# Refitting a minibinder to a MarR family regulator

The surface this binder covered was mostly helical, rich in arginine, and crossed by a short loop leading into a partly nonpolar patch. It belongs to a MarR family transcriptional regulator from Pseudomonadota. All structures and binding effects described here were computed, and would still need confirming at the bench.

Target sequence: MKLQKDSLGFLVNDVARLLRRAYQSRLELSSLTHAEAKTLIYVARHEGVRQVELADLMDIQPITLARLIDRLEEEKAVERRKDPEDRRAYRLYLLPGAEPHLEAVKEVAAVIRENALKGLSEQEVEAFMETMRRIRSNLMQG

Starting binder, 82 residues: SRLERDAARQERFEVSGALHDAVDIEDLELFQQVLRVAVEDFRTSGGAERRGYALTLAEVLADILFEGNEKLLPAYRRIVAE

In the starting model, the binder's second helix lay along the target's Ile60, Gln61, Thr64 and Ala35. The following loop and third helix met Ile63, Thr64 and Arg67, while the fourth helix reached Arg17, Arg20 and Arg21. Every swap below was made in the binder, and the starting design served as the first running best.

## 1. Ile25 and Glu67

Swapping isoleucine 25 to lysine and glutamate 67 to alanine gave a variant predicted to bind worse than the running best. Ile25 had rested against the target's Ala35, while Glu67 had formed a salt bridge with Arg20 and a backbone hydrogen bond to Arg21. The variant could not be placed reliably. Either a charge at a nonpolar contact or the missing salt bridge could have been responsible.

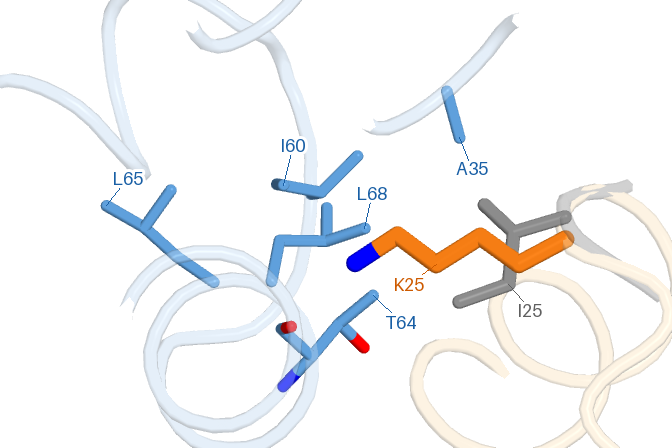
Isoleucine 25 to lysine, overlaid on the earlier pose, with the old side chain gray, the new one orange, and target residues including Ala35, Thr64 and Leu68 blue. Throughout, dashed lines are the polar contacts of just the one model drawn; only those that persist from model to model count as bonds in the text.

## 2. Asp6, Ile25 and Phe66

Aspartate 6 to glutamate, isoleucine 25 to valine and phenylalanine 66 to alanine left predicted binding about as it was. Position 6 made no lasting contact in either form. Valine kept the contact with the target's Ala35 and added Thr64, whereas Ala66 only grazed Arg17, where the phenyl ring had rested. The swaps may have been individually mild or may have offset each other, and none was kept.

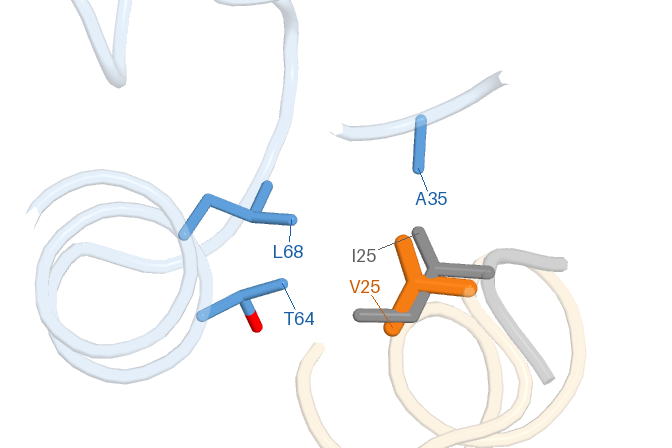
Isoleucine 25 to valine, with the target's Ala35, Thr64 and Leu68.

## 3. Glu14, Asp24 and Lys71

Between the running best and a variant with glutamate 14 to glutamine, aspartate 24 to tyrosine and lysine 71 to arginine, the prediction preferred the running best. Glu14 had only brushed the target's Gln61, Asp24 had brushed Arg20, and Lys71 had no persistent partner. Such light contacts hardly explain why the variant found no convincing pose, though removing acids near a basic surface may have mattered.

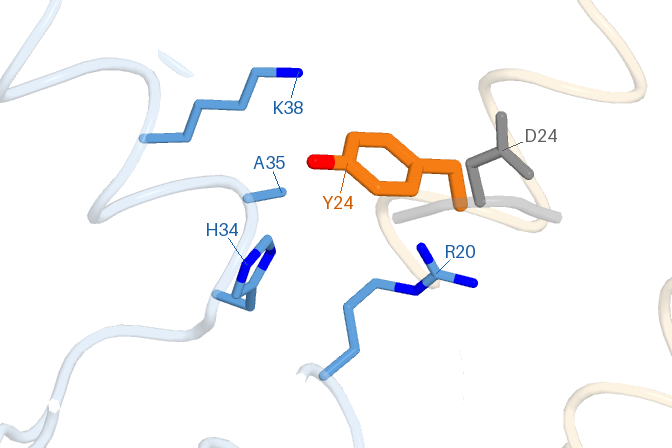
Aspartate 24 to tyrosine, with the target's Arg20, His34, Ala35 and Lys38.

## 4. Asp24 and Phe66

Against this target, aspartate 24 to tyrosine with phenylalanine 66 to alanine made for a worse predicted binder. The pair removed an acid near the target's Arg20 and the ring lying against Arg17, and the placement became uncertain. Since Ala66 had been tolerated in variant 2, suspicion fell on the tyrosine, although it had not been tested alone.

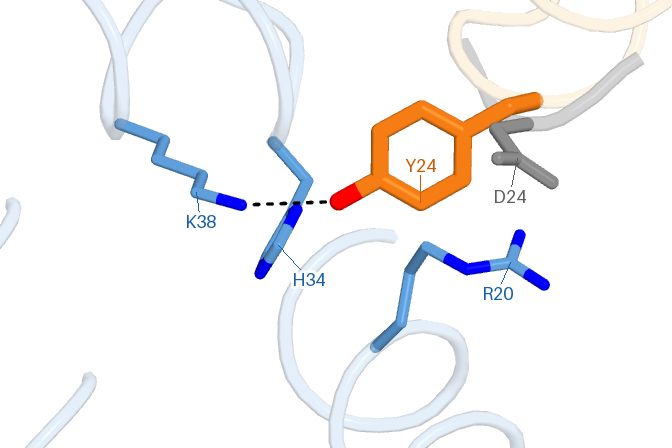
Aspartate 24 to tyrosine, with the target's Arg20, His34 and Lys38.

## 5. Ala18, Asp21 and Leu30

With alanine 18 to histidine, aspartate 21 to tyrosine and leucine 30 to valine, the binder was expected to hold the target more loosely. All sat centrally in the interface. Ala18 had touched the target's Gln61, and Leu30 had nestled against Ile63, Thr64 and Arg67. Asp21 had lain against Ile60 and Thr64, hydrogen bonding to Thr64 and the Gln61 backbone. No dependable pose emerged, perhaps because rings crowded the target's loop or because valine lacked leucine's reach.

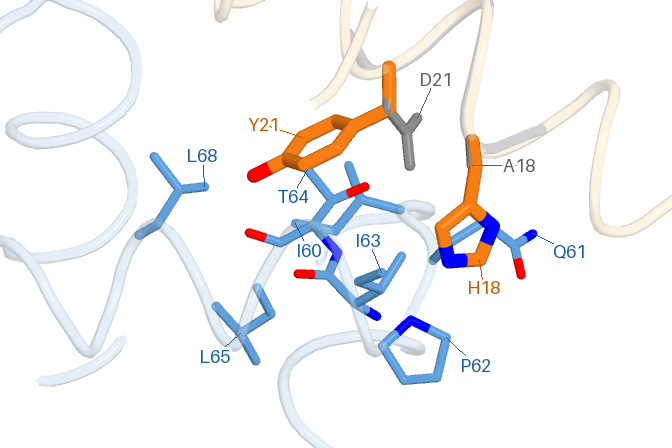
Aspartate 21 to tyrosine and alanine 18 to histidine, overlaid on the earlier pose beside the target's Ile60, Gln61, Ile63 and Thr64.

## 6. Gln32, Asp63 and Arg77

Glutamine 32 to lysine, aspartate 63 to glutamate and arginine 77 to alanine were together roughly neutral for predicted binding. These positions, in the third, fourth and fifth helices, had no stable contact with the target before or after. The binder's Glu29 lost its packing and salt bridge with the target's Arg67 at little apparent cost, suggesting that this pairing was dispensable here. The running best stayed.

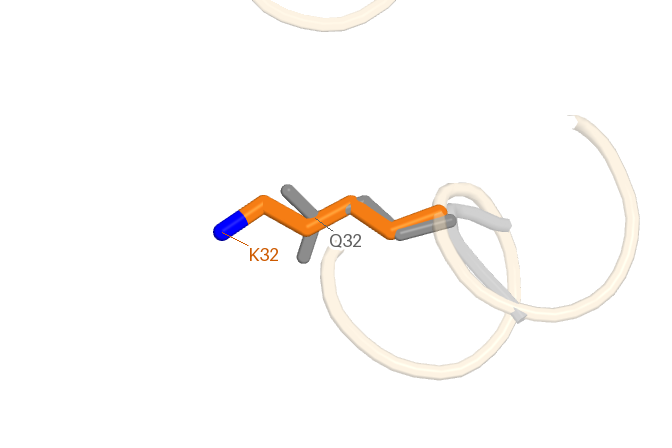
Glutamine 32 to lysine, with no target residue near enough to draw.

## 7. Asp24 and Ile25

According to the prediction, aspartate 24 to tyrosine with isoleucine 25 to valine bound worse than the running best. The original residues had skimmed the target's Arg20 and rested on Ala35, respectively, and the variant had no trustworthy placement. Valine had been tolerated in variant 2, so the common thread with variants 3 and 4 was Tyr24, which seemed poorly suited to the starting design.

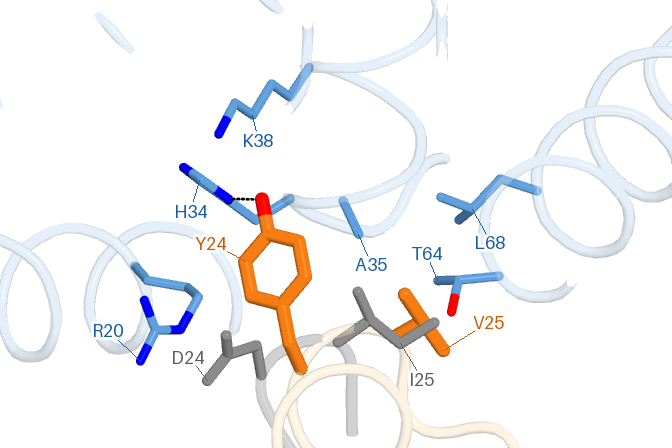
Isoleucine 25 to valine and aspartate 24 to tyrosine, with target residues including Arg20, His34, Ala35 and Lys38.

## 8. Asp27, Glu29 and Glu67

Aspartate 27 to tyrosine, glutamate 29 to aspartate and glutamate 67 to leucine weakened computed binding. The binder's Asp27 and Glu29 had both formed salt bridges with the target's Arg67, and its Glu67 had paired with Arg20. With these acids removed or shortened, the model did not settle on a pose. Lost charge complementarity was the likely cause, though no single swap could be blamed.

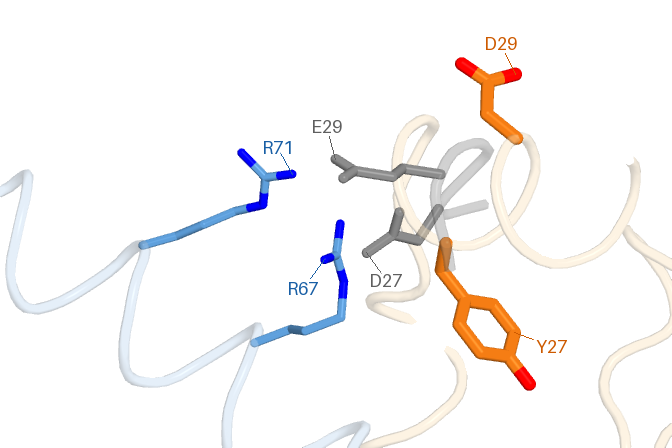
Aspartate 27 to tyrosine and glutamate 29 to aspartate, overlaid on the earlier pose near the target's Arg67 and Arg71.

## 9. Gln10, Gly17 and Asp41

When glutamine 10 to leucine, glycine 17 to aspartate and aspartate 41 to arginine were set against the running best, the variant was by far the better predicted binder. Gly17 had scarcely reached the target's Gln61, but aspartate lay against it and made a hydrogen bond. Leu10, in a loop, lightly touched Ile63, and position 41 remained without a partner.

The first helix also joined in, with the binder's Leu3 against the target's Ile63 and Arg67, and Asp6 against Ile63. Replacing a flexible glycine may have steadied the second helix, and leucine may have drawn the first inward, but their contributions could not be separated. The whole set was carried forward as the new running best.

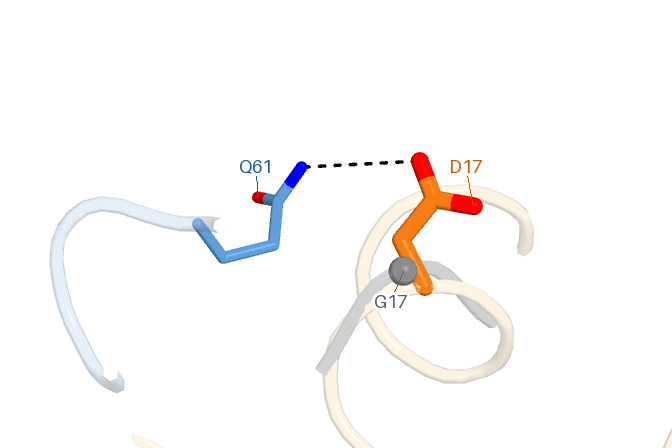
Glycine 17 to aspartate, with the target's Gln61.

## 10. Ala7, Asp17 and Asp21

Alanine 7 to methionine, aspartate 17 to leucine and aspartate 21 to glutamine made for a far worse binder in the model. Ala7 had only skirted the target's Ile63, but the aspartates had supplied hydrogen bonds to Gln61 and Thr64. Leucine's side chain cannot make such bonds, and glutamine is longer and uncharged. The lack of a credible pose here and in variant 5 suggested that this site preferred a short acid at position 21.

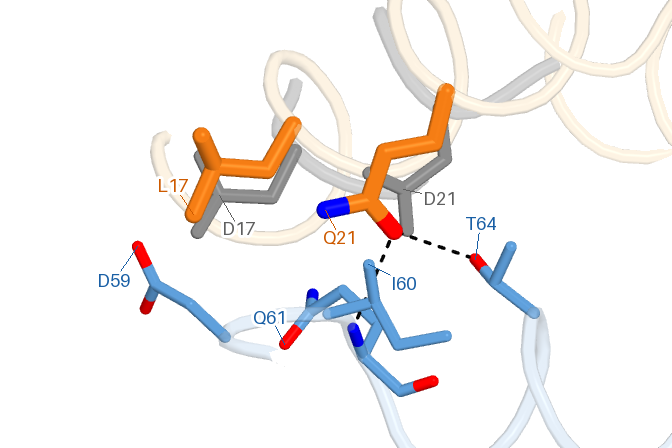
Aspartate 21 to glutamine and aspartate 17 to leucine, with the target's Asp59, Ile60, Gln61 and Thr64.

## 11. Leu3, Glu14 and Gly68

Given leucine 3 to isoleucine, glutamate 14 to proline and glycine 68 to arginine, the binder was predicted to grip much more loosely. Ile3 kept the target's Arg67 but lost Ile63, while Ile25 picked up Thr64. Positions 14 and 68 still only brushed Gln61 and Arg21, respectively. These contact changes were small for so large a drop. Proline may have strained the second helix, or the new arginine may have been repelled by Arg21.

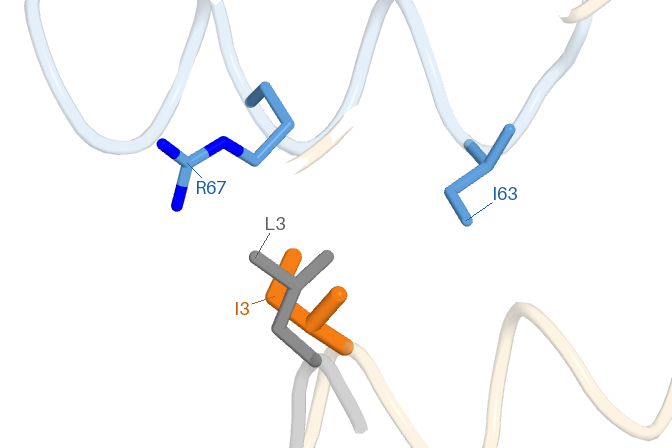
Leucine 3 to isoleucine, with the target's Ile63 and Arg67.

## 12. Glu29 and Leu30

Glutamate 29 to proline with leucine 30 to glutamate was strongly unfavorable for computed binding. Glu29 had paired with the target's Arg67, and Leu30 had covered Ile63, Thr64 and Arg67. The variant could not be positioned with any assurance. Because the Glu29 bridge had gone cheaply in variant 6, a charge on the nonpolar patch seemed the likelier problem, though proline could also have altered the third helix.

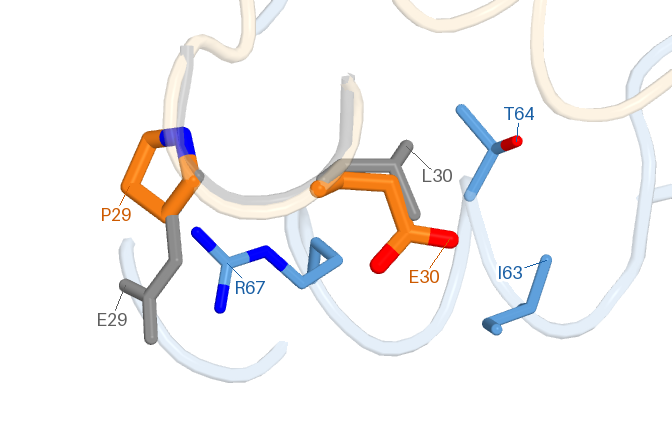
Leucine 30 to glutamate and glutamate 29 to proline, overlaid on the earlier pose beside the target's Ile63, Thr64 and Arg67.

## 13. Asp6, Glu14 and Asp27

By the prediction, aspartate 6 to asparagine, glutamate 14 to lysine and aspartate 27 to glutamate bound far worse than the running best. Asp6 had touched the target's Ile63, Glu14 had grazed Gln61, and Asp27 had bridged to Arg67 and Arg71. No reliable pose remained. The binder had become more positive against a basic surface, and the longer acid at 27 may have fitted the arginines less well.

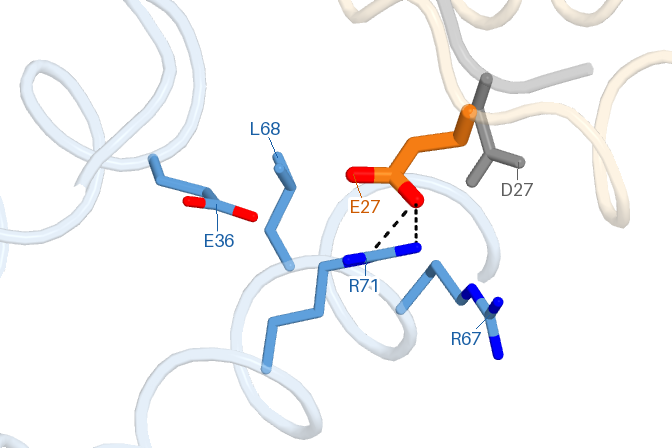
Aspartate 27 to glutamate, with the target's Glu36, Arg67, Leu68 and Arg71.

## 14. Asp24 and Ile25

Aspartate 24 to tyrosine with isoleucine 25 to valine, now made on the design from variant 9, strengthened predicted binding. Asp24 had held no lasting contact, whereas tyrosine lay against the target's Arg20 and His34, with a backbone hydrogen bond to His34 and a hydrogen bond to Lys38. Valine kept Ala35 and traded Leu68 for Thr64, and the binder's Asp27 settled against Arg67.

The same pair had lowered predicted binding in variant 7, so its value depended on the swaps from variant 9. Perhaps a better anchored binder could hold the ring where its face and hydroxyl were useful. This became the running best.

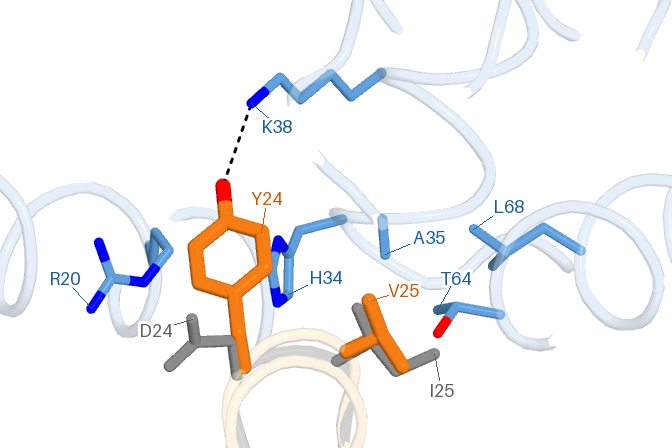
Isoleucine 25 to valine and aspartate 24 to tyrosine, with the target's Arg20, His34, Ala35, Lys38, Thr64 and Leu68.

## 15. Ala7 and Asp27

Comparing alanine 7 to valine plus aspartate 27 to serine with the running best, the model favored the running best by a wide margin. Val7 grazed the target's Ile63 much as alanine had. Serine, however, lost both the packing and the salt bridge with Arg67. The binder's Glu29 and Leu30 also stopped lying against that arginine, and Asp6 left Ile63. Asp27 may therefore have organized this whole patch, though an effect of valine could not be excluded.

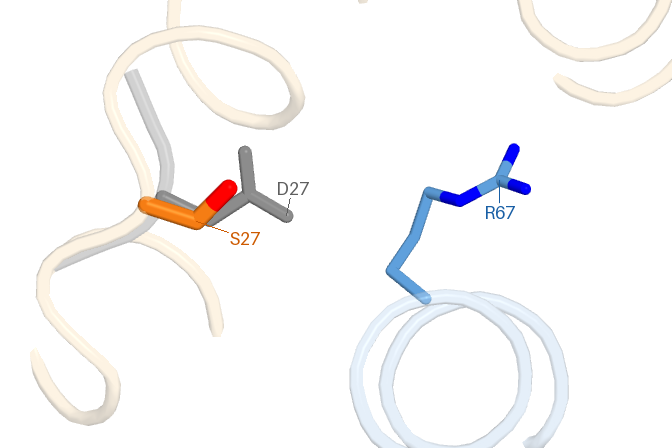
Aspartate 27 to serine, with the target's Arg67.

## 16. Asp17, Phe66 and Glu67

Aspartate 17 to glycine, phenylalanine 66 to alanine and glutamate 67 to tyrosine made for a worse predicted binder. Glycine gave up the hydrogen bond to the target's Gln61, and alanine abandoned Phe10, Asn13 and Arg17, which the ring had come to cover. Tyr67 merely brushed Arg20, without the salt bridge or the backbone bond to Arg21. The binder's Tyr24 also lost His34, and Asp6 lost Ile63. The cost was probably shared, and the swaps were dropped.

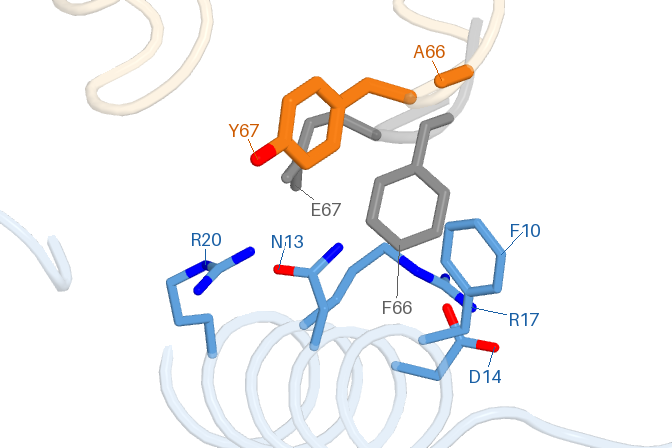
Glutamate 67 to tyrosine and phenylalanine 66 to alanine, with the target's Phe10, Asn13, Asp14, Arg17 and Arg20.

## What this target wants

The best design overall was variant 14, with a confidently modelled interface and far better predicted binding than the start. It carried Leu10, Asp17, Tyr24, Val25 and Arg41.

Final sequence: SRLERDAARLERFEVSDALHDAVYVEDLELFQQVLRVAVERFRTSGGAERRGYALTLAEVLADILFEGNEKLLPAYRRIVAE

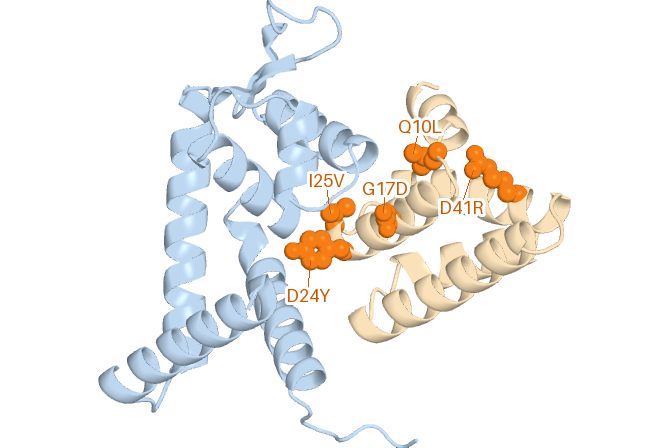
The final complex, with the target pale blue, the binder pale orange, and side chains that differ from the start as orange spheres.

The predictions favored short acids at binder positions 17 and 21, hydrogen bonding to the target's Gln61 and Thr64. They also favored acids facing its arginines, chiefly Asp27 at Arg67 and Glu67 at Arg20, with Glu29 apparently less essential. Nonpolar side chains supplied the packing: leucines at 3 and 30 over the target's Ile63 and Arg67, valine or isoleucine at 25 against Ala35, and Phe66 over Phe10, Asn13 and Arg17. Tyrosine at 24 reached His34 and Lys38, but was favored only alongside Val25 once Leu10, Asp17 and Arg41 were present.

The predictions went against variants that put charges at 25 or 30, enlarged Asp21, replaced Asp27 or Glu67, or introduced proline into the contacting helices. Since swaps always came in groups, these preferences remain inferences about the individual positions.